# An antibody Fv built around Ile73 of a Stomatobaculum glutaredoxin domain

One isoleucine stood out in this site: a hydrophobic side chain on a target loop, with residues from both antibody chains gathered around it. The target was a glutaredoxin domain-containing protein from Stomatobaculum. All structures and outcomes here came from computational prediction, and none was measured in an experiment.

Target sequence: MAKEILLFTRDDCGYCAKAHKGIRELMEENPVYKTLHIREVEETREPEFIEKFDYYAVPTLYLGGVKKFEAHIGMGYDEIKTAVKRVFDEALD

Starting Fv: VH: QVQLVQSGAEVKKPGASVKVSCKASGYTIIRLIIHWVRQAPGQGLEWMGYILIYNGVTKYNEKFKGKATMTSDTSASTAYMELSSLRSDDTAVYYCARQDASSTKGMDYWGQGTTVTVSS VL: DIVMTQSPSTLSASVGDRVTITCKASQSIDDDLAWYQQKPGKAPKLLISDASSLESGVPSRFSGSGSGTEFTLTISSLQPDDFATYFCQQGYKLPYTFGQGTKLEIK

In silico complex, binder last:
Amino acid sequence: MAKEILLFTRDDCGYCAKAHKGIRELMEENPVYKTLHIREVEETREPEFIEKFDYYAVPTLYLGGVKKFEAHIGMGYDEIKTAVKRVFDEALD
Amino acid sequence: QVQLVQSGAEVKKPGASVKVSCKASGYTIIRLIIHWVRQAPGQGLEWMGYILIYNGVTKYNEKFKGKATMTSDTSASTAYMELSSLRSDDTAVYYCARQDASSTKGMDYWGQGTTVTVSS
Amino acid sequence: DIVMTQSPSTLSASVGDRVTITCKASQSIDDDLAWYQQKPGKAPKLLISDASSLESGVPSRFSGSGSGTEFTLTISSLQPDDFATYFCQQGYKLPYTFGQGTKLEIK
């Protein structure tokens, strides 16, 4: 059973836009990533998740209930894409 | 509506310390970065560092390491900054300002400022 | 540290004038630039984020442009309320740094 990736975002989040672009490019570059189960939670529409998970910035990625990546101010696109790829690769193992 | 309310003005002698508070209220996001910015009399703005109120994670401008210590009280939604070993050139207005932890936007809400005066 | 250089340091202008303030970064900061207005005795007020995005409630006569190393703040028709000091700030890399400020004075 493939582990579910939980992606926390906000609609007006610049770092989230970078993560979405990174995900699209990764899936084009390696189609095996399209088999991953990614559940995206927009935190303002599903606020009950905020209290359940220990994160303070978006985008944040969890794999199997464990936080693997949380964005911080000053991150560039390449840093975010690399972090997303690392989580994708772990999810495939 | 976000509000940042700072503690009142302080007058100190050289060698003393001071602790400035910044209470956040009225916000619609769950996590806040509180920046500290100083402005010496007749001078520009200088970034000192930030703290995440909810977990106490900090980042300091190297210039202020050893001078400034930032802490928080999550239950009170309050950030603190302590300045140690005060000198006359620490005289300034100290602002707290918020930034959304997930935003590339600027600091959108500012406290009213706390004037710290260091004189013998 | 990224050095932000504003010009001019002081600008005298009349109501109705178009004014431009320039901010130059010592290295590329993409579009991670903010503009602030500060009146005497008051905290800075955010006007523009991401070089050109006008903050809510800021009059449309304010605009920003630029990317990379050179940025401008423009006030298309100066109003009495606009006489203040203006600061740019890069948000690209810590430590955040501000320009020295531009004082806009009534003539």
């Amino acid at each position: 059973m493939a582990k579910e990736i939980l992606l926390f975002t906000r609609d007006d989040c610049g770092y989230c836009a970078k993560a979405h672009k990174g995900i699209r490019e990764l899936m084009e570059e390696n189609p095996v990533y399209k088999t991953l189960h990614i559940r995206e939670v927009e935190e303002t529409r599903e606020p009950e998740f905020i209290e359940k998970f220990d994160y303070y910035a978006v985008p944040t990625l969890y794999l199997g209930g464990v936080k693997k990546f949380e964005a911080h101010i000053g991150m560039g696109y390449d840093e975010i894409k690399t972090a997303v790829k690392r989580v994708f690769d772990e999810a495939l193992d | 509506q976000v509000q940042l309310v700072q503690s009142g003005a302080e007058v100190k002698k050289p060698g003393a310390s001071v602790k400035v508070s910044c209470k956040a209220s009225g916000y619609t996001i769950i996590r806040l970065i509180i920046h500290w910015v100083r402005q010496a009399p007749g001078q520009g703005l200088e970034w000192m560092g930030y703290i995440l109120i909810y977990n106490g994670v900090t980042k300091y401008n190297e210039k202020f390491k050893g001078k400034a210590t930032m802490t928080s009280d999550t239950s009170a939604s309050t950030a603190y900054m302590e300045l140690s070993s005060l000198r006359s050139d620490d005289t300034a207005v100290y602002y707290c300002a918020r930034q959304d932890a997930s935003s590339t936007k600027g600091m959108d809400y500012w406290g009213q400022g706390t004037t710290v005066t260091v004189s013998s | 540290d990224i050095v932000m250089t504003q010009s001019p340091s002081t600008l005298s202008a009349s109501v109705g004038d178009r004014v431009t303030i320039t901010c130059k970064a010592s290295q590329s900061i993409d579009d991670d630039l903010a503009w602030y207005q500060q009146k005497p005795g008051k905290a800075p007020k955010l006007l523009i984020s991401d070089a050109s995005s006008l903050e809510s409630g800021v009059p449309s006569r304010f605009s920003g442009s630029g990317s990379g190393t050179e940025f401008t703040l423009t006030i298309s028709s100066l109003q009495p309320d606009d006489f203040a000091t203006y600061f740019c700030q890069q948000g690209y890399k810590l430590p955040y740094t501000f320009g020295q400020g531009t004082k806009l004075e009534i003539k």

Binder residues are marked heavy or light, and numbering runs sequentially along each chain rather than following an antibody scheme.

At the start, heavy Ile33, Tyr50 and Gln99 and light Tyr96 surrounded target Ile73. Heavy Leu52 lay against target Tyr56. In CDR-H3, heavy Asp100 paired with target Arg10, heavy Ser102 hydrogen-bonded to the backbone of target Val58, and heavy Thr104 rested on target Tyr15.

## Trial 1: heavy p.His35Leu

Heavy His35, in CDR-H1, only grazed target Ile73. With leucine there, predicted binding was much stronger, and the variant became the running best.

The leucine also made only slight contact, and the gains appeared in CDR-L3. Light Tyr92 formed a backbone hydrogen bond with target Gly76, while light Leu94 and Tyr96 settled against target Gly74. Replacing a polar ring beside the isoleucine may have let the whole target loop seat better.

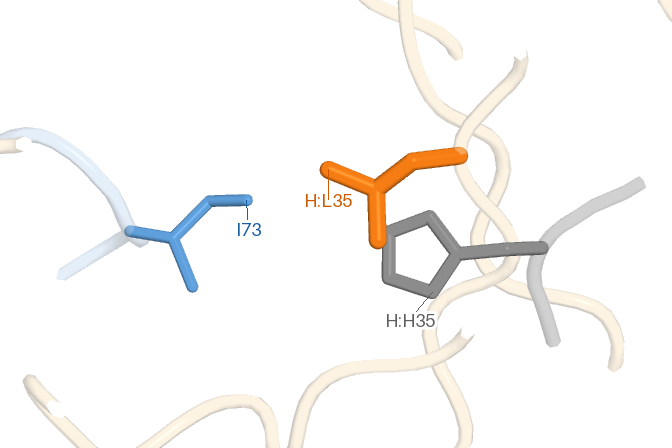
Heavy p.His35Leu beside target Ile73, with the old side chain in gray, the new one in orange and target residues in blue. Dashes in these pictures mark polar contacts in a single prediction; a bond that most other predictions lack is treated as absent in the text.

## Trial 2: heavy p.Arg31Thr

Heavy Arg31 of CDR-H1 formed a salt bridge with target Glu43, lay on target Tyr56 and hydrogen-bonded to its backbone, all close to target Arg10. Threonine was predicted to be tolerated, and the running best stayed as it was.

Only a glancing contact with target Tyr56 remained. Relief of the repulsion between the two arginines perhaps offset the lost bonds.

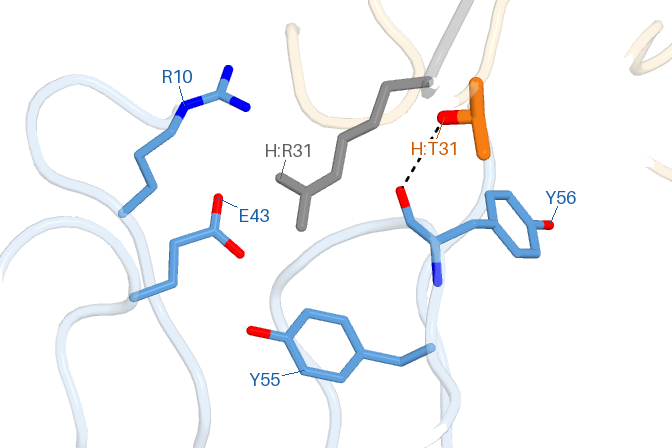
Heavy p.Arg31Thr with target Arg10, Glu43, Tyr55 and Tyr56.

## Trial 3: heavy p.Gln99His + light p.Asp30Asn

Heavy Gln99 in CDR-H3 pressed against target Ile73, and light Asp30 in CDR-L1 just reached target Tyr77. The double swap was predicted to bind far worse and was dropped.

The complex could not be modelled reliably, leaving no new contacts to read. A rigid imidazole may have fitted poorly beside the isoleucine, but the lost light-chain charge could also have mattered.

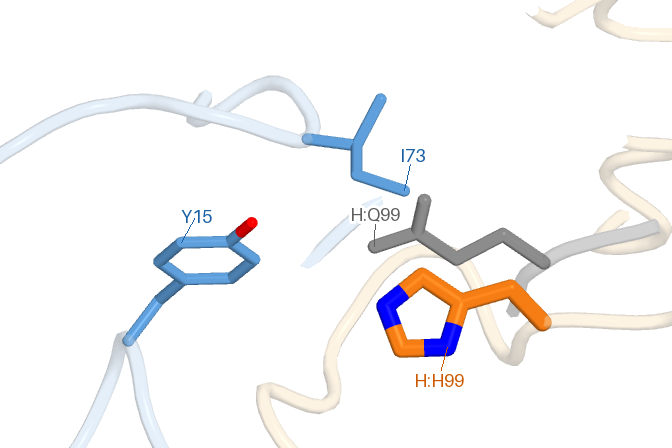
Heavy p.Gln99His with target Tyr15 and Ile73.

## Trial 4: heavy p.Tyr50Met + heavy p.Leu52Thr

In CDR-H2, heavy Tyr50 contacted target Ile73 and heavy Leu52 contacted target Tyr56. Changing both was far inferior by the score, and neither swap was kept.

Again no trustworthy binding arrangement emerged. Removing an aromatic ring and shortening a hydrophobic side chain plausibly undermined two patches at once, though their shares cannot be separated.

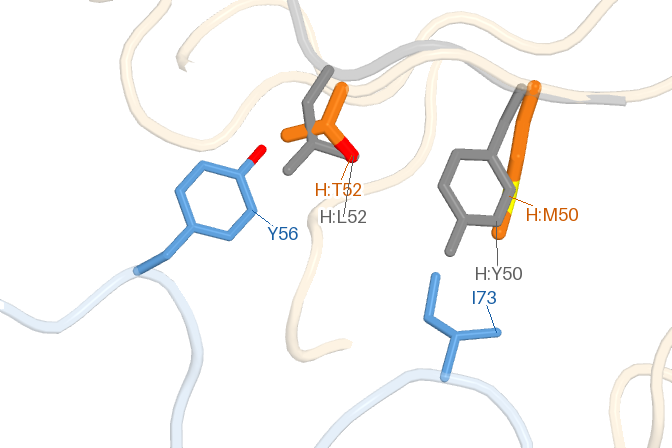
Heavy p.Tyr50Met + heavy p.Leu52Thr with target Tyr56 and Ile73, the old binder laid onto the new pose.

## Trial 5: light p.Lys93Arg

Light Lys93, in CDR-L3, brushed target Gly74. Arginine was predicted to be advantageous and joined heavy Leu35 in the running best.

It formed a salt bridge with target Asp78 and a backbone-to-backbone hydrogen bond with target Gly74, and light Tyr92 gained contact with target Asp78. Since the charge was unchanged, the reach and broader bonding surface of the guanidinium group probably made the difference.

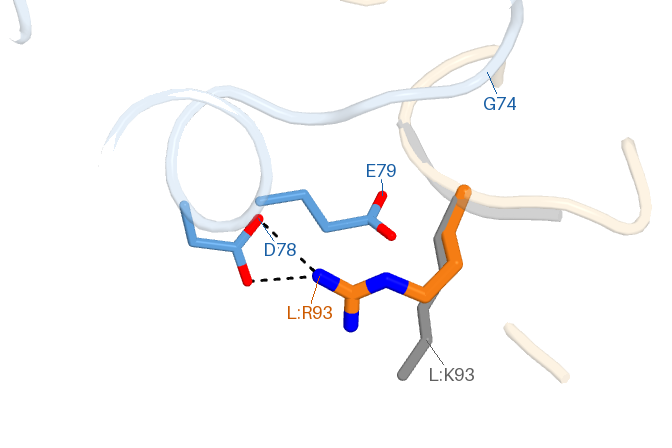
Light p.Lys93Arg with target Gly74, Asp78 and Glu79.

## Trial 6: heavy p.Ala101Leu

Heavy Ala101 in CDR-H3 sat at the fringe of target Tyr15, Tyr56, Ala57 and Ile73. Leucine left predicted binding about the same and was not carried forward.

It packed against target Tyr56 and Ala57, while heavy Ser102 exchanged its hold on target Val58 for contacts with target Arg10, Cys13 and Gly14. The loop seems to have traded one set of interactions for an equivalent one.

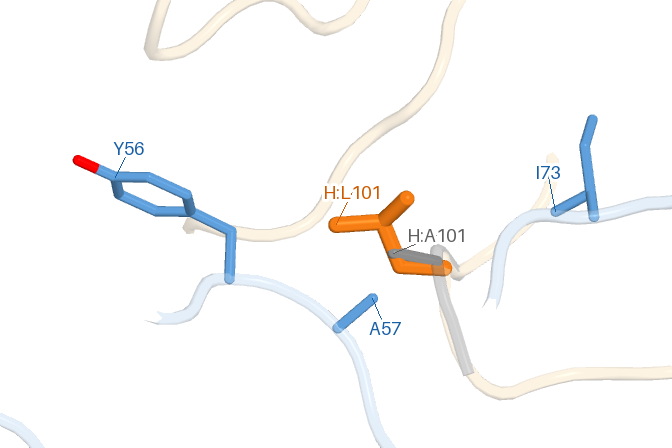
Heavy p.Ala101Leu with target Tyr56, Ala57 and Ile73.

## Trial 7: heavy p.Ser102Asp

Heavy Ser102 lay against target Val58 and bonded to its backbone. Aspartate was roughly level by the score, so serine stayed.

The aspartate kept both interactions and added a salt bridge to target Arg10, packing against target Arg10 and Cys13, and a backbone bond with target Gly14. It also came near target Glu43, whose like charge may have cancelled those gains.

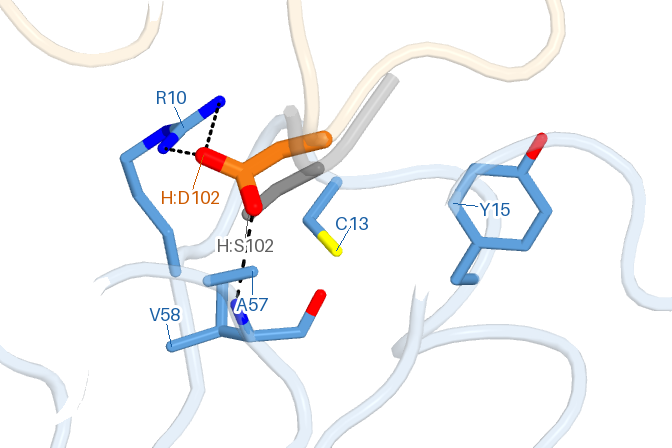
Heavy p.Ser102Asp with target Arg10, Cys13, Tyr15, Ala57 and Val58.

## Trial 8: heavy p.Thr104Asp

Heavy Thr104 rested on target Gly14 and Tyr15, in a helix. The swap was predicted to be neutral, and the running best kept threonine.

Aspartate preserved that packing and paired with target Lys18. Hydrogen bonds also appeared from the heavy Ser103 backbone to target Tyr15, and from light Tyr96 to the target Gly74 backbone. The cost of stripping water from a carboxylate may have absorbed the benefit.

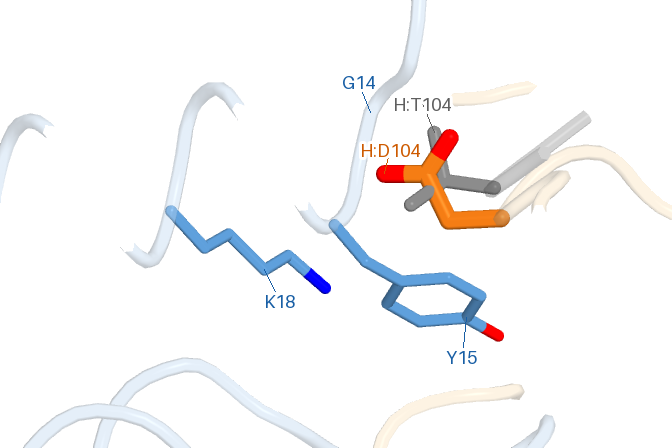
Heavy p.Thr104Asp with target Gly14, Tyr15 and Lys18.

## Trial 9: light p.Gly91Leu

Light Gly91 in CDR-L3 made marginal contact with target Gly74 and Met75. Predicted binding was weaker with leucine, which was set aside.

The new side chain merely skimmed target Gly74. Elsewhere, heavy Ala101 met target Tyr56 and light Tyr96 bonded to the target Gly74 backbone, so the contacts do not explain the decline. The loop may need glycine's small size or backbone freedom.

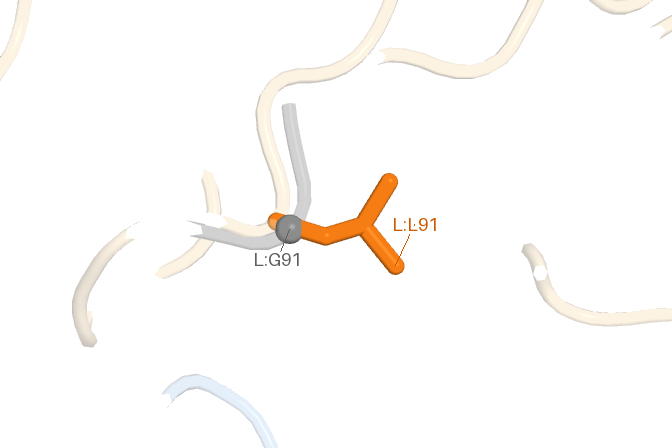
Light p.Gly91Leu, with no target residue close enough to be drawn.

## Trial 10: light p.Gly91Trp

The same light-chain glycine, at the edge of target Gly74 and Met75, was next swapped for tryptophan. This variant was predicted to bind much worse, and glycine remained.

The indole scarcely reached target Tyr15 and Gly74. Despite a few gains, including heavy Leu35 against target Ile73, heavy Ser102 let go of target Val58 and light Arg93 lost its backbone bond with target Gly74. Together with leucine, this suggests a penalty that grew with bulk.

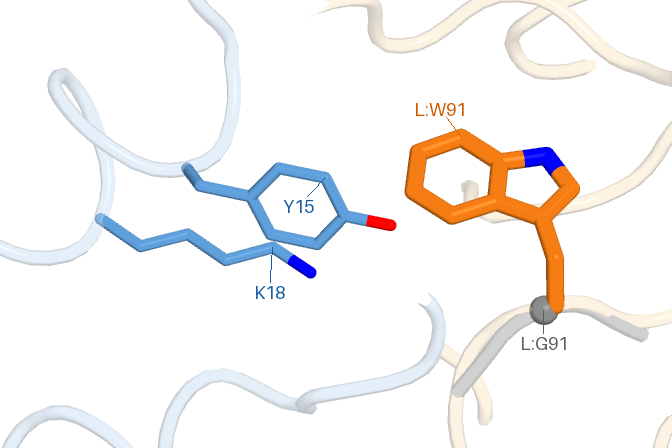
Light p.Gly91Trp with target Tyr15 and Lys18.

## Trial 11: heavy p.Ile33Val + heavy p.Tyr54Gly

Heavy Ile33 in CDR-H1 leaned on target Ile73, whereas heavy Tyr54 in CDR-H2 had no consistent target contact. The pair was superior by the score, and both swaps entered the running best.

Valine kept the contact with target Ile73, and heavy Leu35 now packed there too. The glycine hardly touched target Tyr56, but heavy Ile30 and Asn55 closed against that ring. Trimming side chains probably let their neighbours approach, although neither swap can be credited alone.

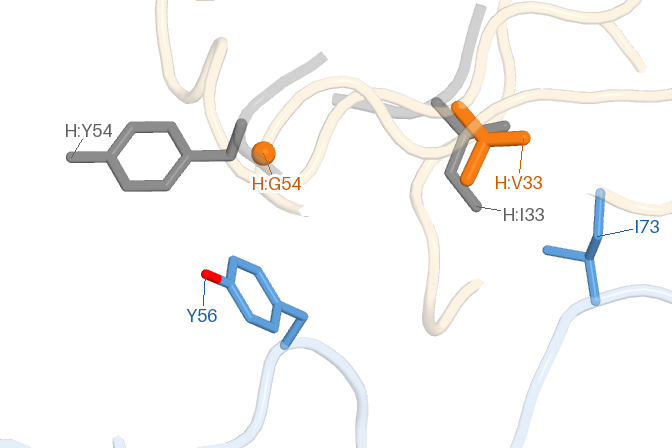
Heavy p.Ile33Val + heavy p.Tyr54Gly with target Tyr56 and Ile73.

## Trial 12: heavy p.Ile29Ser

Heavy Ile29, in CDR-H1, made no lasting contact with the target. Serine was expected neither to help nor to hurt, and was not adopted.

It likewise stayed off the target, which probably explains the indifference. Light Tyr96 lost its bond to the target Gly74 backbone without evident cost.

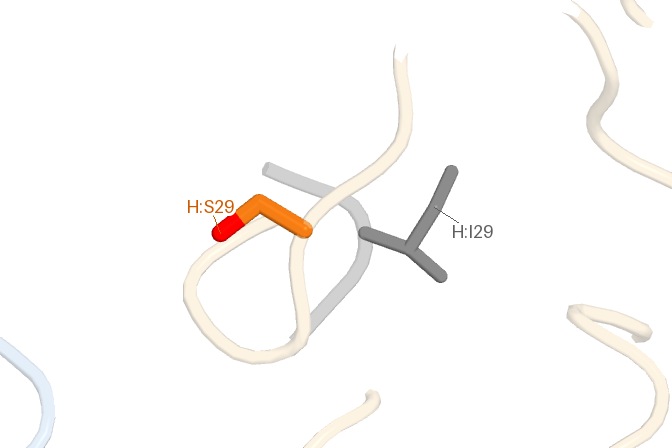
Heavy p.Ile29Ser, with no target residue near enough to be drawn.

## Trial 13: light p.Asp32Lys

Light Asp32 in CDR-L1 formed a salt bridge with target Lys18. Reversing its charge was predicted to be severely damaging, so aspartate was retained.

The lysine only grazed target Lys18. Light Leu94 gained a backbone bond with target Gly74, but light Arg93 lost its own, and light Tyr92 no longer packed against target Asp78. Turning attraction into repulsion likely unsettled neighbouring CDR-L3 as well.

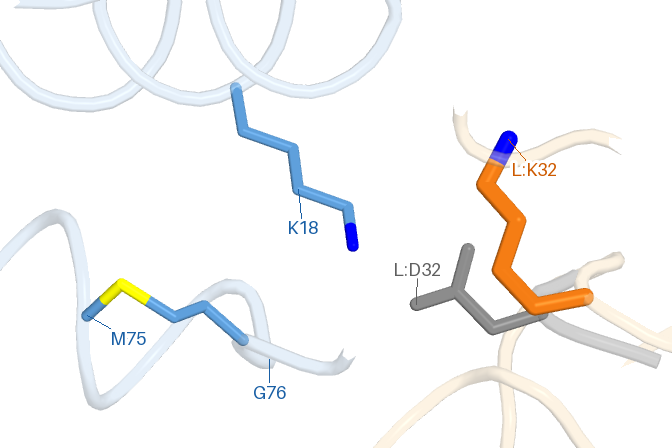
Light p.Asp32Lys with target Lys18, Met75 and Gly76.

## Trial 14: heavy p.Asn55Asp + heavy p.Thr104Glu

Heavy Asn55 lay against target Tyr56, and heavy Thr104 against target Gly14 and Tyr15. With both made acidic, predicted binding was weaker and the running best was unchanged.

Glutamate kept the threonine's packing, but the aspartate barely reached target Tyr56. Heavy Ile30, Lys59 and Gln99 lost their packing with target Tyr56, His72 and Ile73, respectively. An acid had been tolerated at heavy position 104, which casts suspicion on the charge beside target Tyr56, but the longer glutamate was never tested alone.

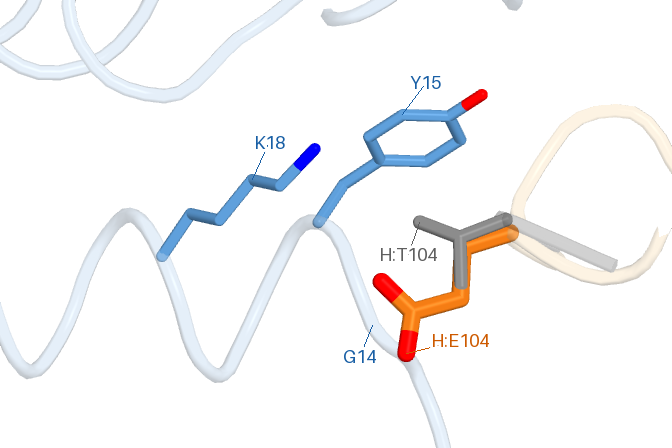
Heavy p.Thr104Glu with target Gly14, Tyr15 and Lys18.

## Trial 15: light p.Arg93Glu

Light Arg93 by now paired with both target Asp78 and Glu79, besides its backbone bond with target Gly74. Glutamate was expected to hurt and was not kept.

Only a faint contact with target Gly74 survived. Light Tyr92 lost its packing with target Asp78, as did heavy Lys59 with target His72. A carboxylate facing two acids was presumably repelled.

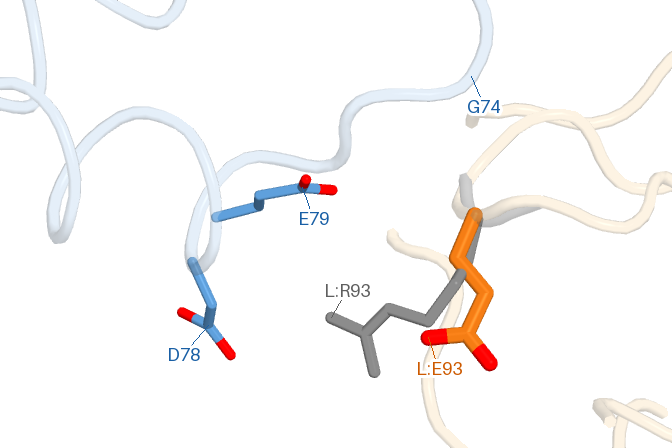
Light p.Arg93Glu with target Gly74, Asp78 and Glu79.

## The final design and what the target wants

The best design came from trial 11 and carried heavy p.Ile33Val + heavy p.His35Leu + heavy p.Tyr54Gly + light p.Lys93Arg. It was predicted to bind far better than the start, with a confidently modelled interface.

Final Fv: VH: QVQLVQSGAEVKKPGASVKVSCKASGYTIIRLVILWVRQAPGQGLEWMGYILIGNGVTKYNEKFKGKATMTSDTSASTAYMELSSLRSDDTAVYYCARQDASSTKGMDYWGQGTTVTVSS VL: DIVMTQSPSTLSASVGDRVTITCKASQSIDDDLAWYQQKPGKAPKLLISDASSLESGVPSRFSGSGSGTEFTLTISSLQPDDFATYFCQQGYRLPYTFGQGTKLEIK

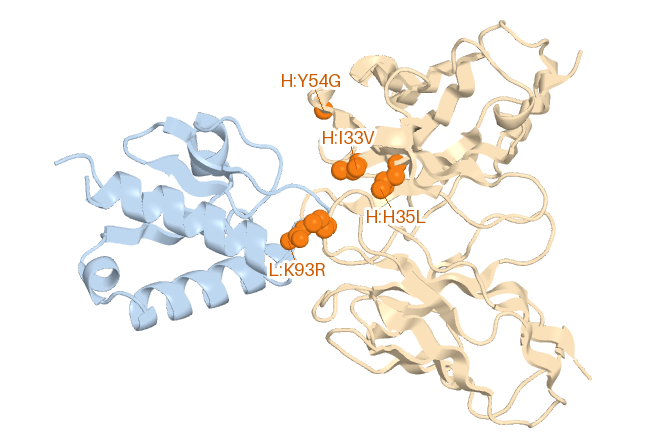
The final complex, with the target in pale blue, the binder in pale orange and side chains that differ from the start as orange spheres.

The predictions favor a largely hydrophobic enclosure for target Ile73, made from heavy Val33, Leu35, Tyr50 and Gln99 and light Tyr96. Around target Tyr56 they favor close packing by heavy Ile30, Leu52 and a neutral Asn55, with glycine at heavy position 54. The light chain should supply matching charges, Asp32 for target Lys18 and Arg93 for target Asp78 and Glu79, while the CDR-L3 backbone bonds to target Gly74 and Gly76.

They disfavor reversing either of those charges or adding bulk at light Gly91. The paired swaps involving heavy Tyr50 and Leu52, heavy Gln99 or heavy Asn55 are also best avoided. Extra contacts from single swaps at heavy positions 101, 102 and 104 brought no predicted gain, so a new salt bridge or packing contact is not in itself a reason to keep a swap.